# A nanobody against an MmgE/PrpD family protein

The target was an MmgE/PrpD family protein from Cryptosporangium.

Target sequence: MTPSSPYGPASFAEVYPDVVAAGSLATALGRAAADAGLDLGEIQAADPMVVLEWAEVRSVTPEGRPLWVRTTPFERVFGIDGRSHDGQRLRGGTSDLTEVARAAAAWRSGATFEEIRRAAAFLLP

Starting nanobody, numbered sequentially: QVQLVESGGGLVQAGGSLRLSCAASGFIDDIWFTHWYRQAPGKEREWVAAILIIRGSTHYADSVKGRFTISRDNAKNTVYLQMNSLKPEDTAVYYCNVDITVFPGRVEYYWGQGTQVTVSA

Predicted starting complex, target first:
Amino acid sequence: MTPSSPYGPASFAEVYPDVVAAGSLATALGRAAADAGLDLGEIQAADPMVVLEWAEVRSVTPEGRPLWVRTTPFERVFGIDGRSHDGQRLRGGTSDLTEVARAAAAWRSGATFEEIRRAAAFLLP
Amino acid sequence: QVQLVESGGGLVQAGGSLRLSCAASGFIDDIWFTHWYRQAPGKEREWVAAILIIRGSTHYADSVKGRFTISRDNAKNTVYLQMNSLKPEDTAVYYCNVDITVFPGRVEYYWGQGTQVTVSA
């Protein structure tokens, strides 16, 4: 059984107006990156059925796991989940897509886990 | 993958307090949210509270705001529901539930077996 939607939180459009306006999380993230002068390469919906809720930033290596980006319910938080070049789990959440873009750019540059965390303090240790 | 065990339920008089626990084991690093739900006899299961694990932020149904507090003990992988100022209408089986993402677009939910809370007038 899938849990019912939580009571009380604002609608998706109220929490994530920029994502709705962009038409997808991938496009919203790409706009935030471009505004910050960052190149994240190809950003795709993780699944065409969930374009508002999920996006992938491709690894610079063809066999590498992508960096996953998601919206979360209840409040404006973008979660990320991935793995640094040196093998550490990248996980955290922030209300600011520019911070997500900075983390993704550092990750794509081949930075170590500690270097990425210095650029993106929202990431869990 | 994840096992959840609730405890702390019982019988209490109106105005009283109880603290429920939800202990998680298994692949707990993939948990995004822990929720509490409740189900009274003859009613649909209703959401009570949630905590976002990566940020610690908390959310409550209007019916429990100000009376219930969800919290997490990082060292014990346990989420608590502190229930104060209990009312007879809080009587229900309380379930914890976790939200785990298997891959993008697919969220799996794991449930505990529940713990009974009975609030007498």

The structures and effects on binding described here were all computed, and none was measured in an experiment.

## CDR2 and CDR3 against the target's aromatic residues

The first candidate carried A50P, in CDR2, where the binder's Ala50 rested against the target's Phe74. It underperformed the starting design in silico and was dropped. Proline kept the contact, so the cost may have come from its ring constraining the backbone.

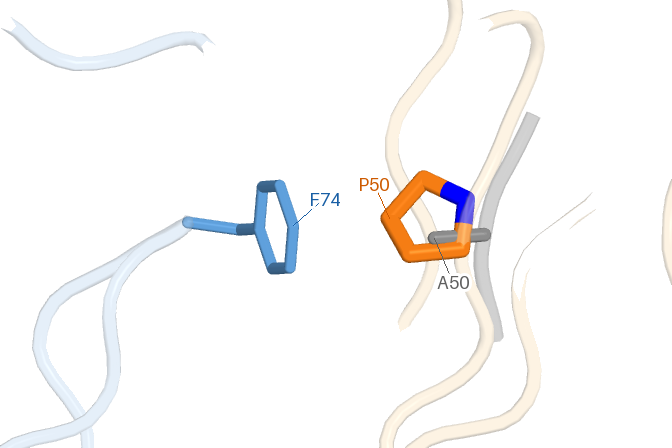
A50P beside the target's Phe74, with the old side chain gray, the new one orange and target residues blue. These views use one predicted model apiece and draw its polar contacts as dashes; only those that persist from model to model count as bonds in the text.

Next came R55F in CDR2 and P104I in CDR3. Arg55 had lain against the target's Val77, and Pro104 against its Ala46, Trp54 and Trp68. The pair was inferior by the score and was set aside. Phe55 added the target's Gly93, but Ile104 traded its Trp54 for Glu56. Proline's rigidity may have been missed, though either mutation could have been responsible.

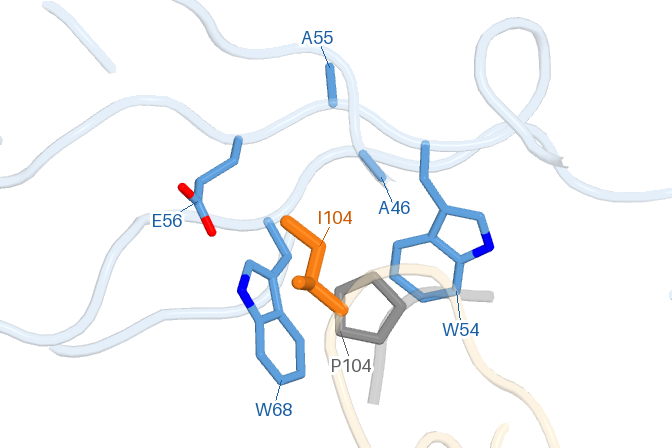
P104I with the target's Ala46, Trp54, Glu56 and Trp68.

T101V altered a CDR3 threonine that touched the target's Trp54 and hydrogen-bonded to its Arg70. This candidate outperformed the start in silico and became the working design. Valine gave up the hydrogen bond but kept the tryptophan contact. It has nearly threonine's shape, with a methyl replacing the hydroxyl, which probably suited the aromatic surface.

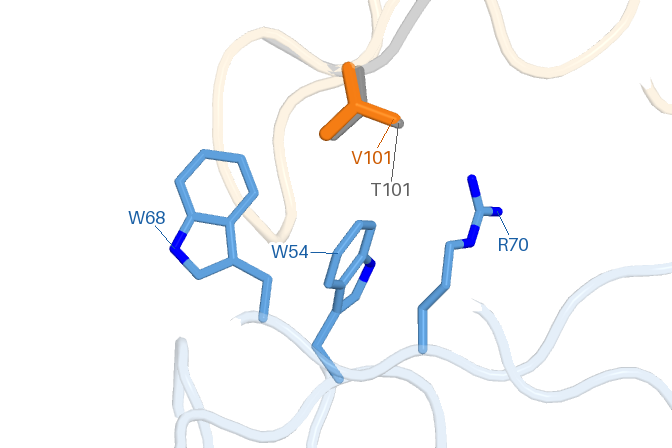
T101V with the target's Trp54, Trp68 and Arg70.

G105P replaced a CDR3 glycine that only grazed the target's Val50 and Trp54. The score was about level, so the working design stood. Proline settled against the target's Asp47 and Val50, but these contacts brought no evident benefit.

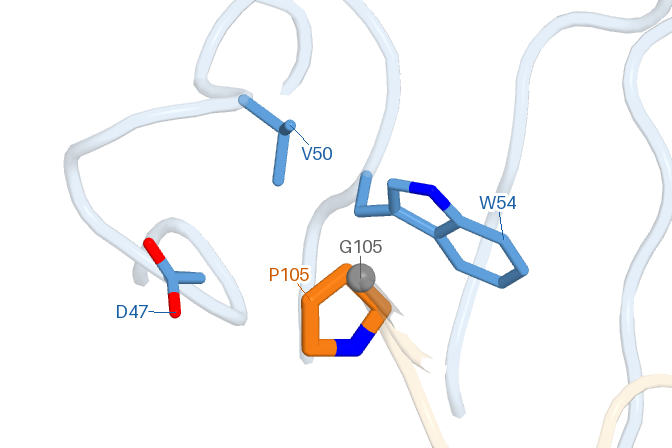
G105P with the target's Asp47, Val50 and Trp54.

## CDR1, CDR2 and CDR3 along the target's strands

I31Y and I54W arrived together. In CDR1, Ile31 had made a backbone hydrogen bond to the target's Arg91, while Ile54 in CDR2 met its Arg91, Gly92 and Leu124. The candidate was far less likely to bind, by the model, and was discarded. Tyr31 made no lasting contact, and the binder's new Trp54 spread toward the target's Val77 and Gly93. Both positions lost Arg91, perhaps because the bulky rings fitted poorly there.

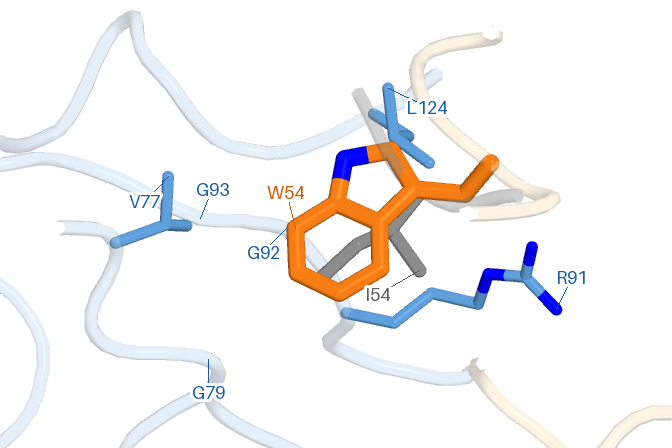
I54W with the target's Val77, Arg91, Gly92, Gly93 and Leu124.

Another candidate combined D30G with V101I. The binder's Asp30 formed a salt bridge with the target's Arg89, though close to its like-charged Asp81, and Val101 touched the target's Trp54. It underperformed in silico and was not kept. Ile101 reached the target's Trp68 as well, but Gly30 hardly met the target. The lost salt bridge was a plausible cause, although the pairing left this unproven.

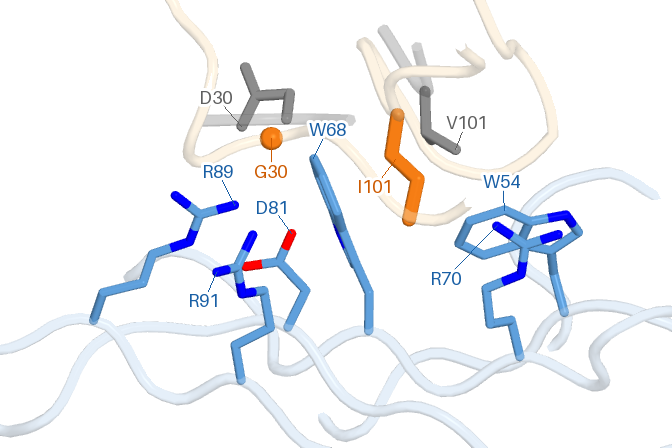
V101I and D30G with the target's Trp54, Trp68, Asp81 and Arg89.

A50I and G105L enlarged two small binder residues: Ala50, against the target's Phe74, and Gly105, loosely near its Val50 and Trp54. By the score the result was far inferior, and both were dropped. Leu105 reached the target's Ala46 and Asp47. Ile50 still touched Phe74, but the binder's Phe33 no longer did. Together with A50P, this suggested little spare room at position 50.

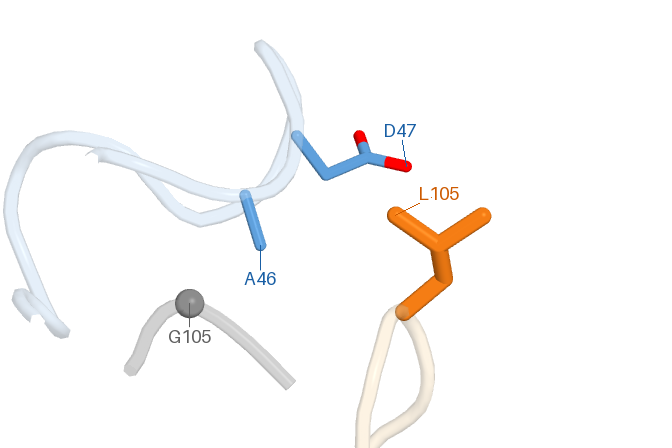
G105L with the target's Ala46 and Asp47, the old binder laid onto the new pose.

I54K and F103M changed the isoleucine beside the target's Arg91, Gly92 and Leu124, and the CDR3 phenylalanine on its Trp68. This candidate underperformed by a wide margin in silico and went no further. Lys54 kept Leu124 but brought a positive charge near Arg91, and Met103 had no stable partner. Repulsion probably contributed.

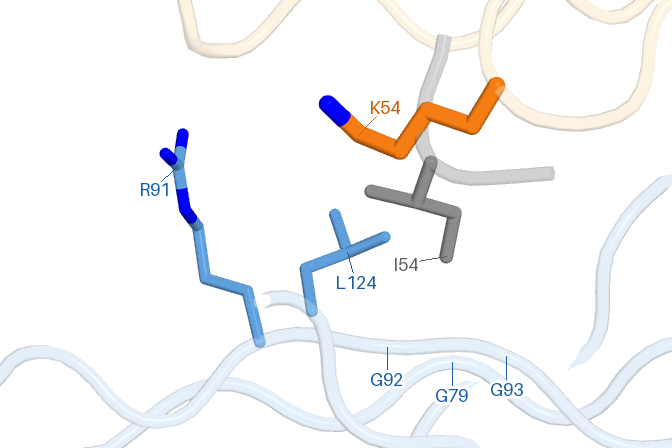
I54K with the target's Arg91, Gly92 and Leu124.

F103E was then paired with G105P, replacing the ring on the target's Trp68 and the glycine near its Val50 and Trp54. The candidate was about as likely to bind as the working design, by the model, and did not replace it. Glu103 still lay against Trp68, and Pro105 again met the target's Asp47 and Val50. Since G105P alone had been neutral, position 103 apparently did not need an aromatic ring.

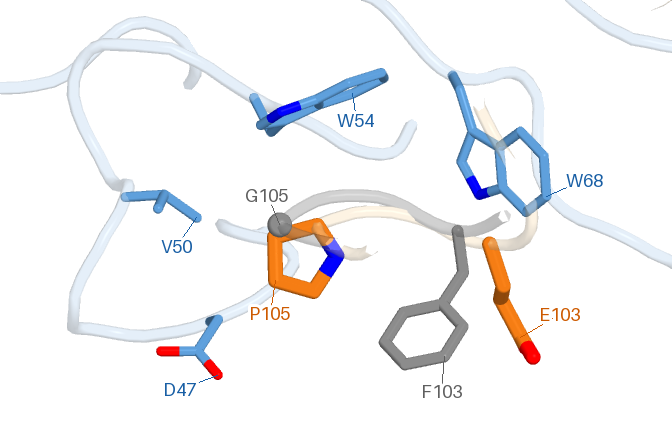
G105P and F103E with the target's Asp47, Val50, Trp54 and Trp68.

## The framework and loops around the target's Phe74, Val77 and Arg91

L52N and R55V changed two CDR2 residues that both leaned on the target's Val77. The pair was superior by the score and joined T101V in the working design. Asn52 only brushed the target's Thr72 and Val77, whereas Val55 held Val77 and added Gly93. A compact nonpolar side chain may have suited that patch better than a long, charged one, but the credit could not be divided.

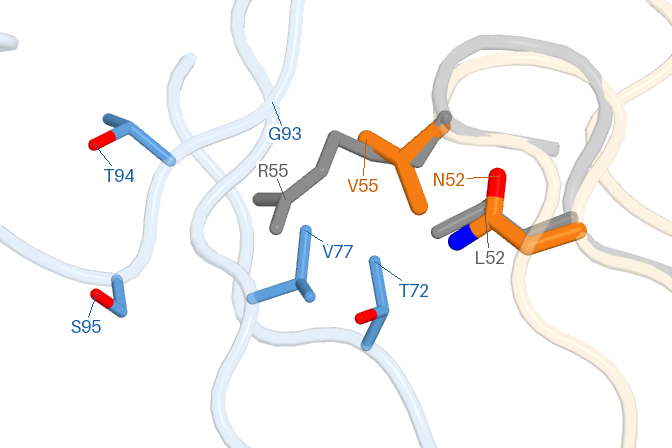
R55V and L52N with the target's Thr72, Val77 and Gly93.

W47V shrank a framework tryptophan that spanned the target's Pro6 and Phe74. Binding became less likely, by the model, so the tryptophan stayed. Val47 touched the target's Pro6 and Tyr7 but missed Phe74, and the binder's Tyr37 and Tyr109 came away from the target's Pro3. Valine was probably too small to bridge the two surfaces.

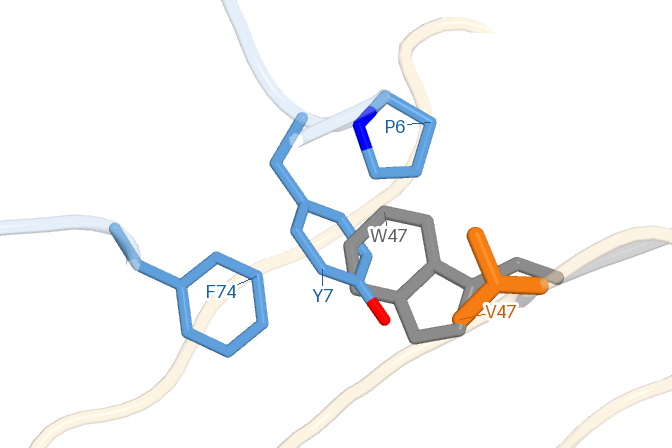
W47V with the target's Pro6, Tyr7 and Phe74.

N52I replaced the asparagine that skimmed the target's Thr72 and Val77. It underperformed heavily in silico, and Asn52 was retained. Ile52 pressed against the target's Phe74, while the binder's Phe33 lost that residue, as it had in the candidate carrying A50I. The branched side chain seemed to disrupt an existing aromatic contact.

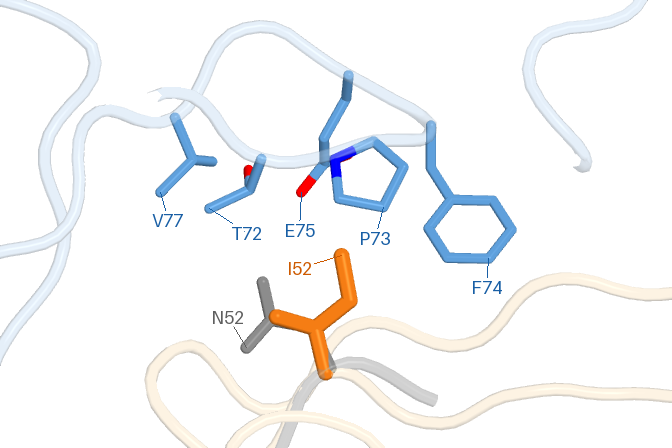
N52I with the target's Thr72, Phe74 and Val77.

W47F came with Y109S, altering the tryptophan across the target's Pro6 and Phe74 and a CDR3 tyrosine on its Thr2 and Pro3. The score placed this candidate below the working design, which stood. Phe47 kept Phe74 but lost Pro6, Ser109 scarcely reached Thr2, and the binder's His35 left Phe74. Reduced coverage by either smaller side chain could have explained the result.

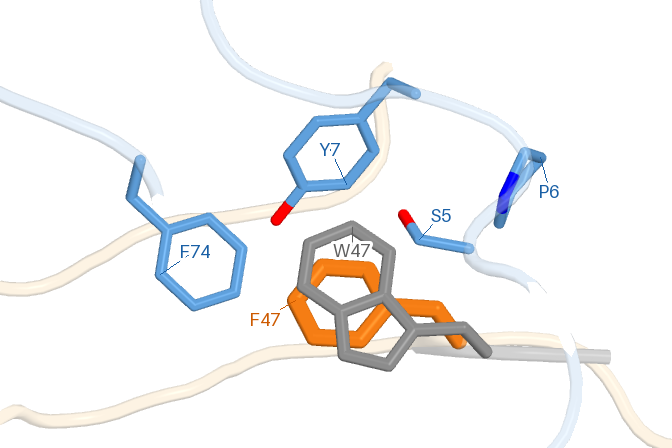
W47F with the target's Pro6, Tyr7 and Phe74.

W47Y and N52L again changed the tryptophan over the target's Pro6 and Phe74, and restored the original leucine where asparagine lightly touched its Thr72 and Val77. The candidate was inferior by the score and was dropped. Leu52 contacted the target's Thr72, Phe74 and Val77, but Tyr47 held only its Pro6 and Tyr7, and the binder's His35 lost Phe74. No replacement at position 47 had spanned both Pro6 and Phe74, which may have been tryptophan's advantage.

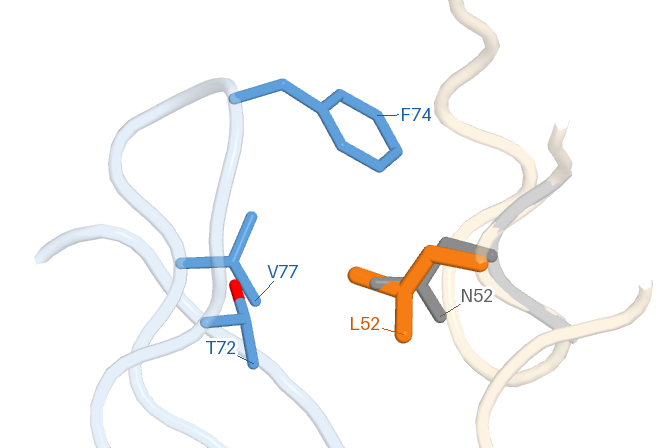
N52L with the target's Thr72, Phe74 and Val77.

D30N and I54H altered the aspartate paired with the target's Arg89 and the isoleucine against its Arg91, Gly92 and Leu124. By the model, this candidate was much less likely to bind, and neither mutation was kept. Asn30 made a hydrogen bond to Arg89 in place of the salt bridge, and His54 retained only Arg91. Weaker charge pairing, lost nonpolar contact or both may have mattered.

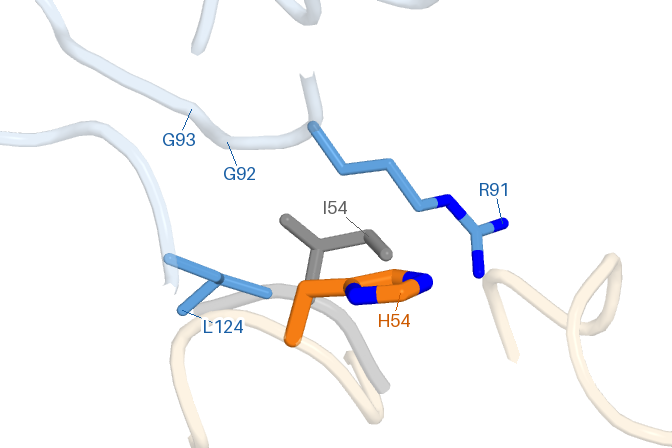
I54H with the target's Arg91, Gly92 and Leu124.

## CDR3 near the target's Trp54, Trp68 and Arg70

D99E accompanied G105P. The binder's Asp99 had no consistent partner, and Gly105 sat at the edge of the target's Val50 and Trp54. The pair outperformed the working design in silico and was carried forward. Glu99, longer by one methylene, formed a salt bridge with the target's Arg70, while Pro105 met its Asp47 and Val50. Proline had been neutral in an earlier background, making the salt bridge the likelier source of the gain.

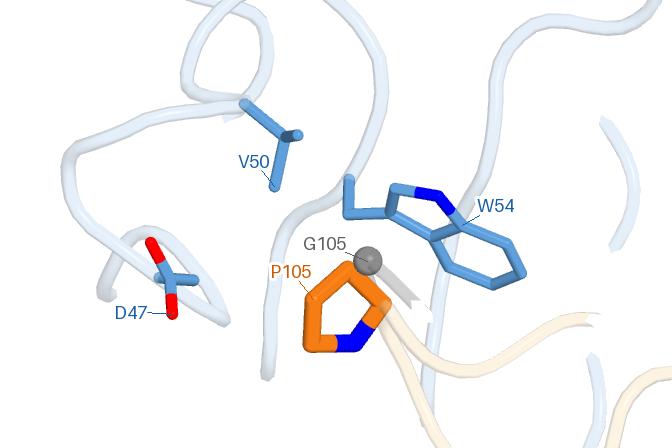
G105P with the target's Asp47, Val50 and Trp54.

V107I lengthened a CDR3 valine that made only glancing contact with the target's Trp54. The score hardly moved, and valine stayed. Isoleucine made fuller contact with the tryptophan, apparently without net benefit.

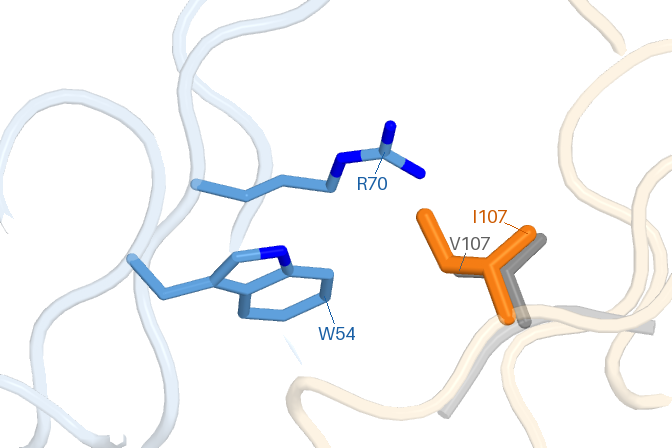
V107I with the target's Trp54 and Arg70.

V102R and F103E changed a CDR3 valine with no persistent contact and the phenylalanine on the target's Trp68. This candidate was more likely to bind, by the model, and became the working design. Neither new side chain engaged the target consistently. Elsewhere, the binder's Pro105 exchanged the target's Asp47 for Ala46, and the binder's Asp30 no longer lay close to the target's Asp81. Direct contacts at the mutated positions did not explain the gain.

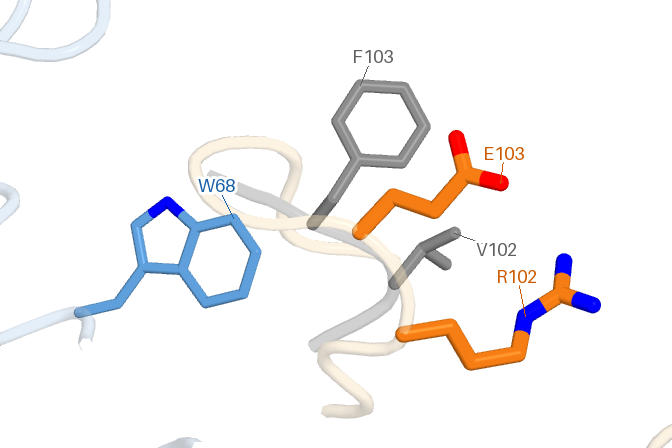
F103E and V102R with the target's Trp68.

## The complete interface

That candidate was the best overall, carrying L52N, R55V, D99E, T101V, V102R, F103E and G105P. It was far superior to the start by the score, and its interface was predicted with confidence.

Final sequence: QVQLVESGGGLVQAGGSLRLSCAASGFIDDIWFTHWYRQAPGKEREWVAAINIIVGSTHYADSVKGRFTISRDNAKNTVYLQMNSLKPEDTAVYYCNVEIVREPPRVEYYWGQGTQVTVSA

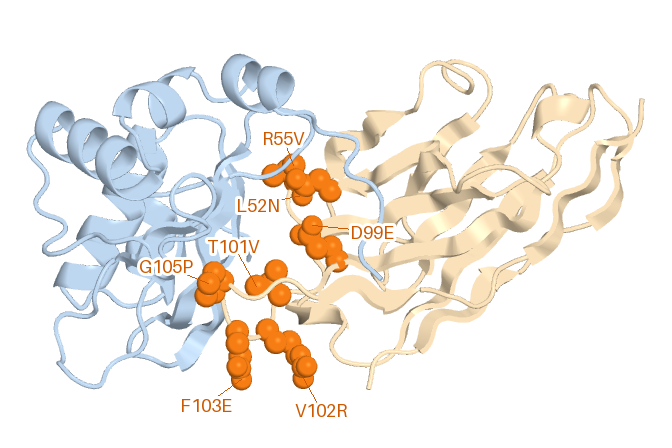
The final complex, with the target pale blue, the binder pale orange and side chains that differ from the start as orange spheres.

The predictions favored surrounding the target's Phe74 with the binder's Phe33, His35, Trp47 and His59, a small Ala50, and asparagine nearby at 52. They favored compact nonpolar side chains on the target's strands: Val101 and Pro104 against its tryptophans, and Ile54 and Val55 near its Gly92 and Val77. Acidic residues at binder positions 30 and 99 complemented the target's Arg89 and Arg70, while Tyr109 and Trp111 covered its Pro3. Binder positions 103, 105 and 107 tolerated some change.

The predictions argued against proline at binder position 50, isoleucine at 52 and valine at 47. With less certainty, because these mutations came in pairs, they also disfavored smaller rings at 47, isoleucine at 50, removing the charge at 30, and aromatic or positive side chains at 54. Added contacts were not enough in themselves, especially when established ones around the target's Phe74 were lost.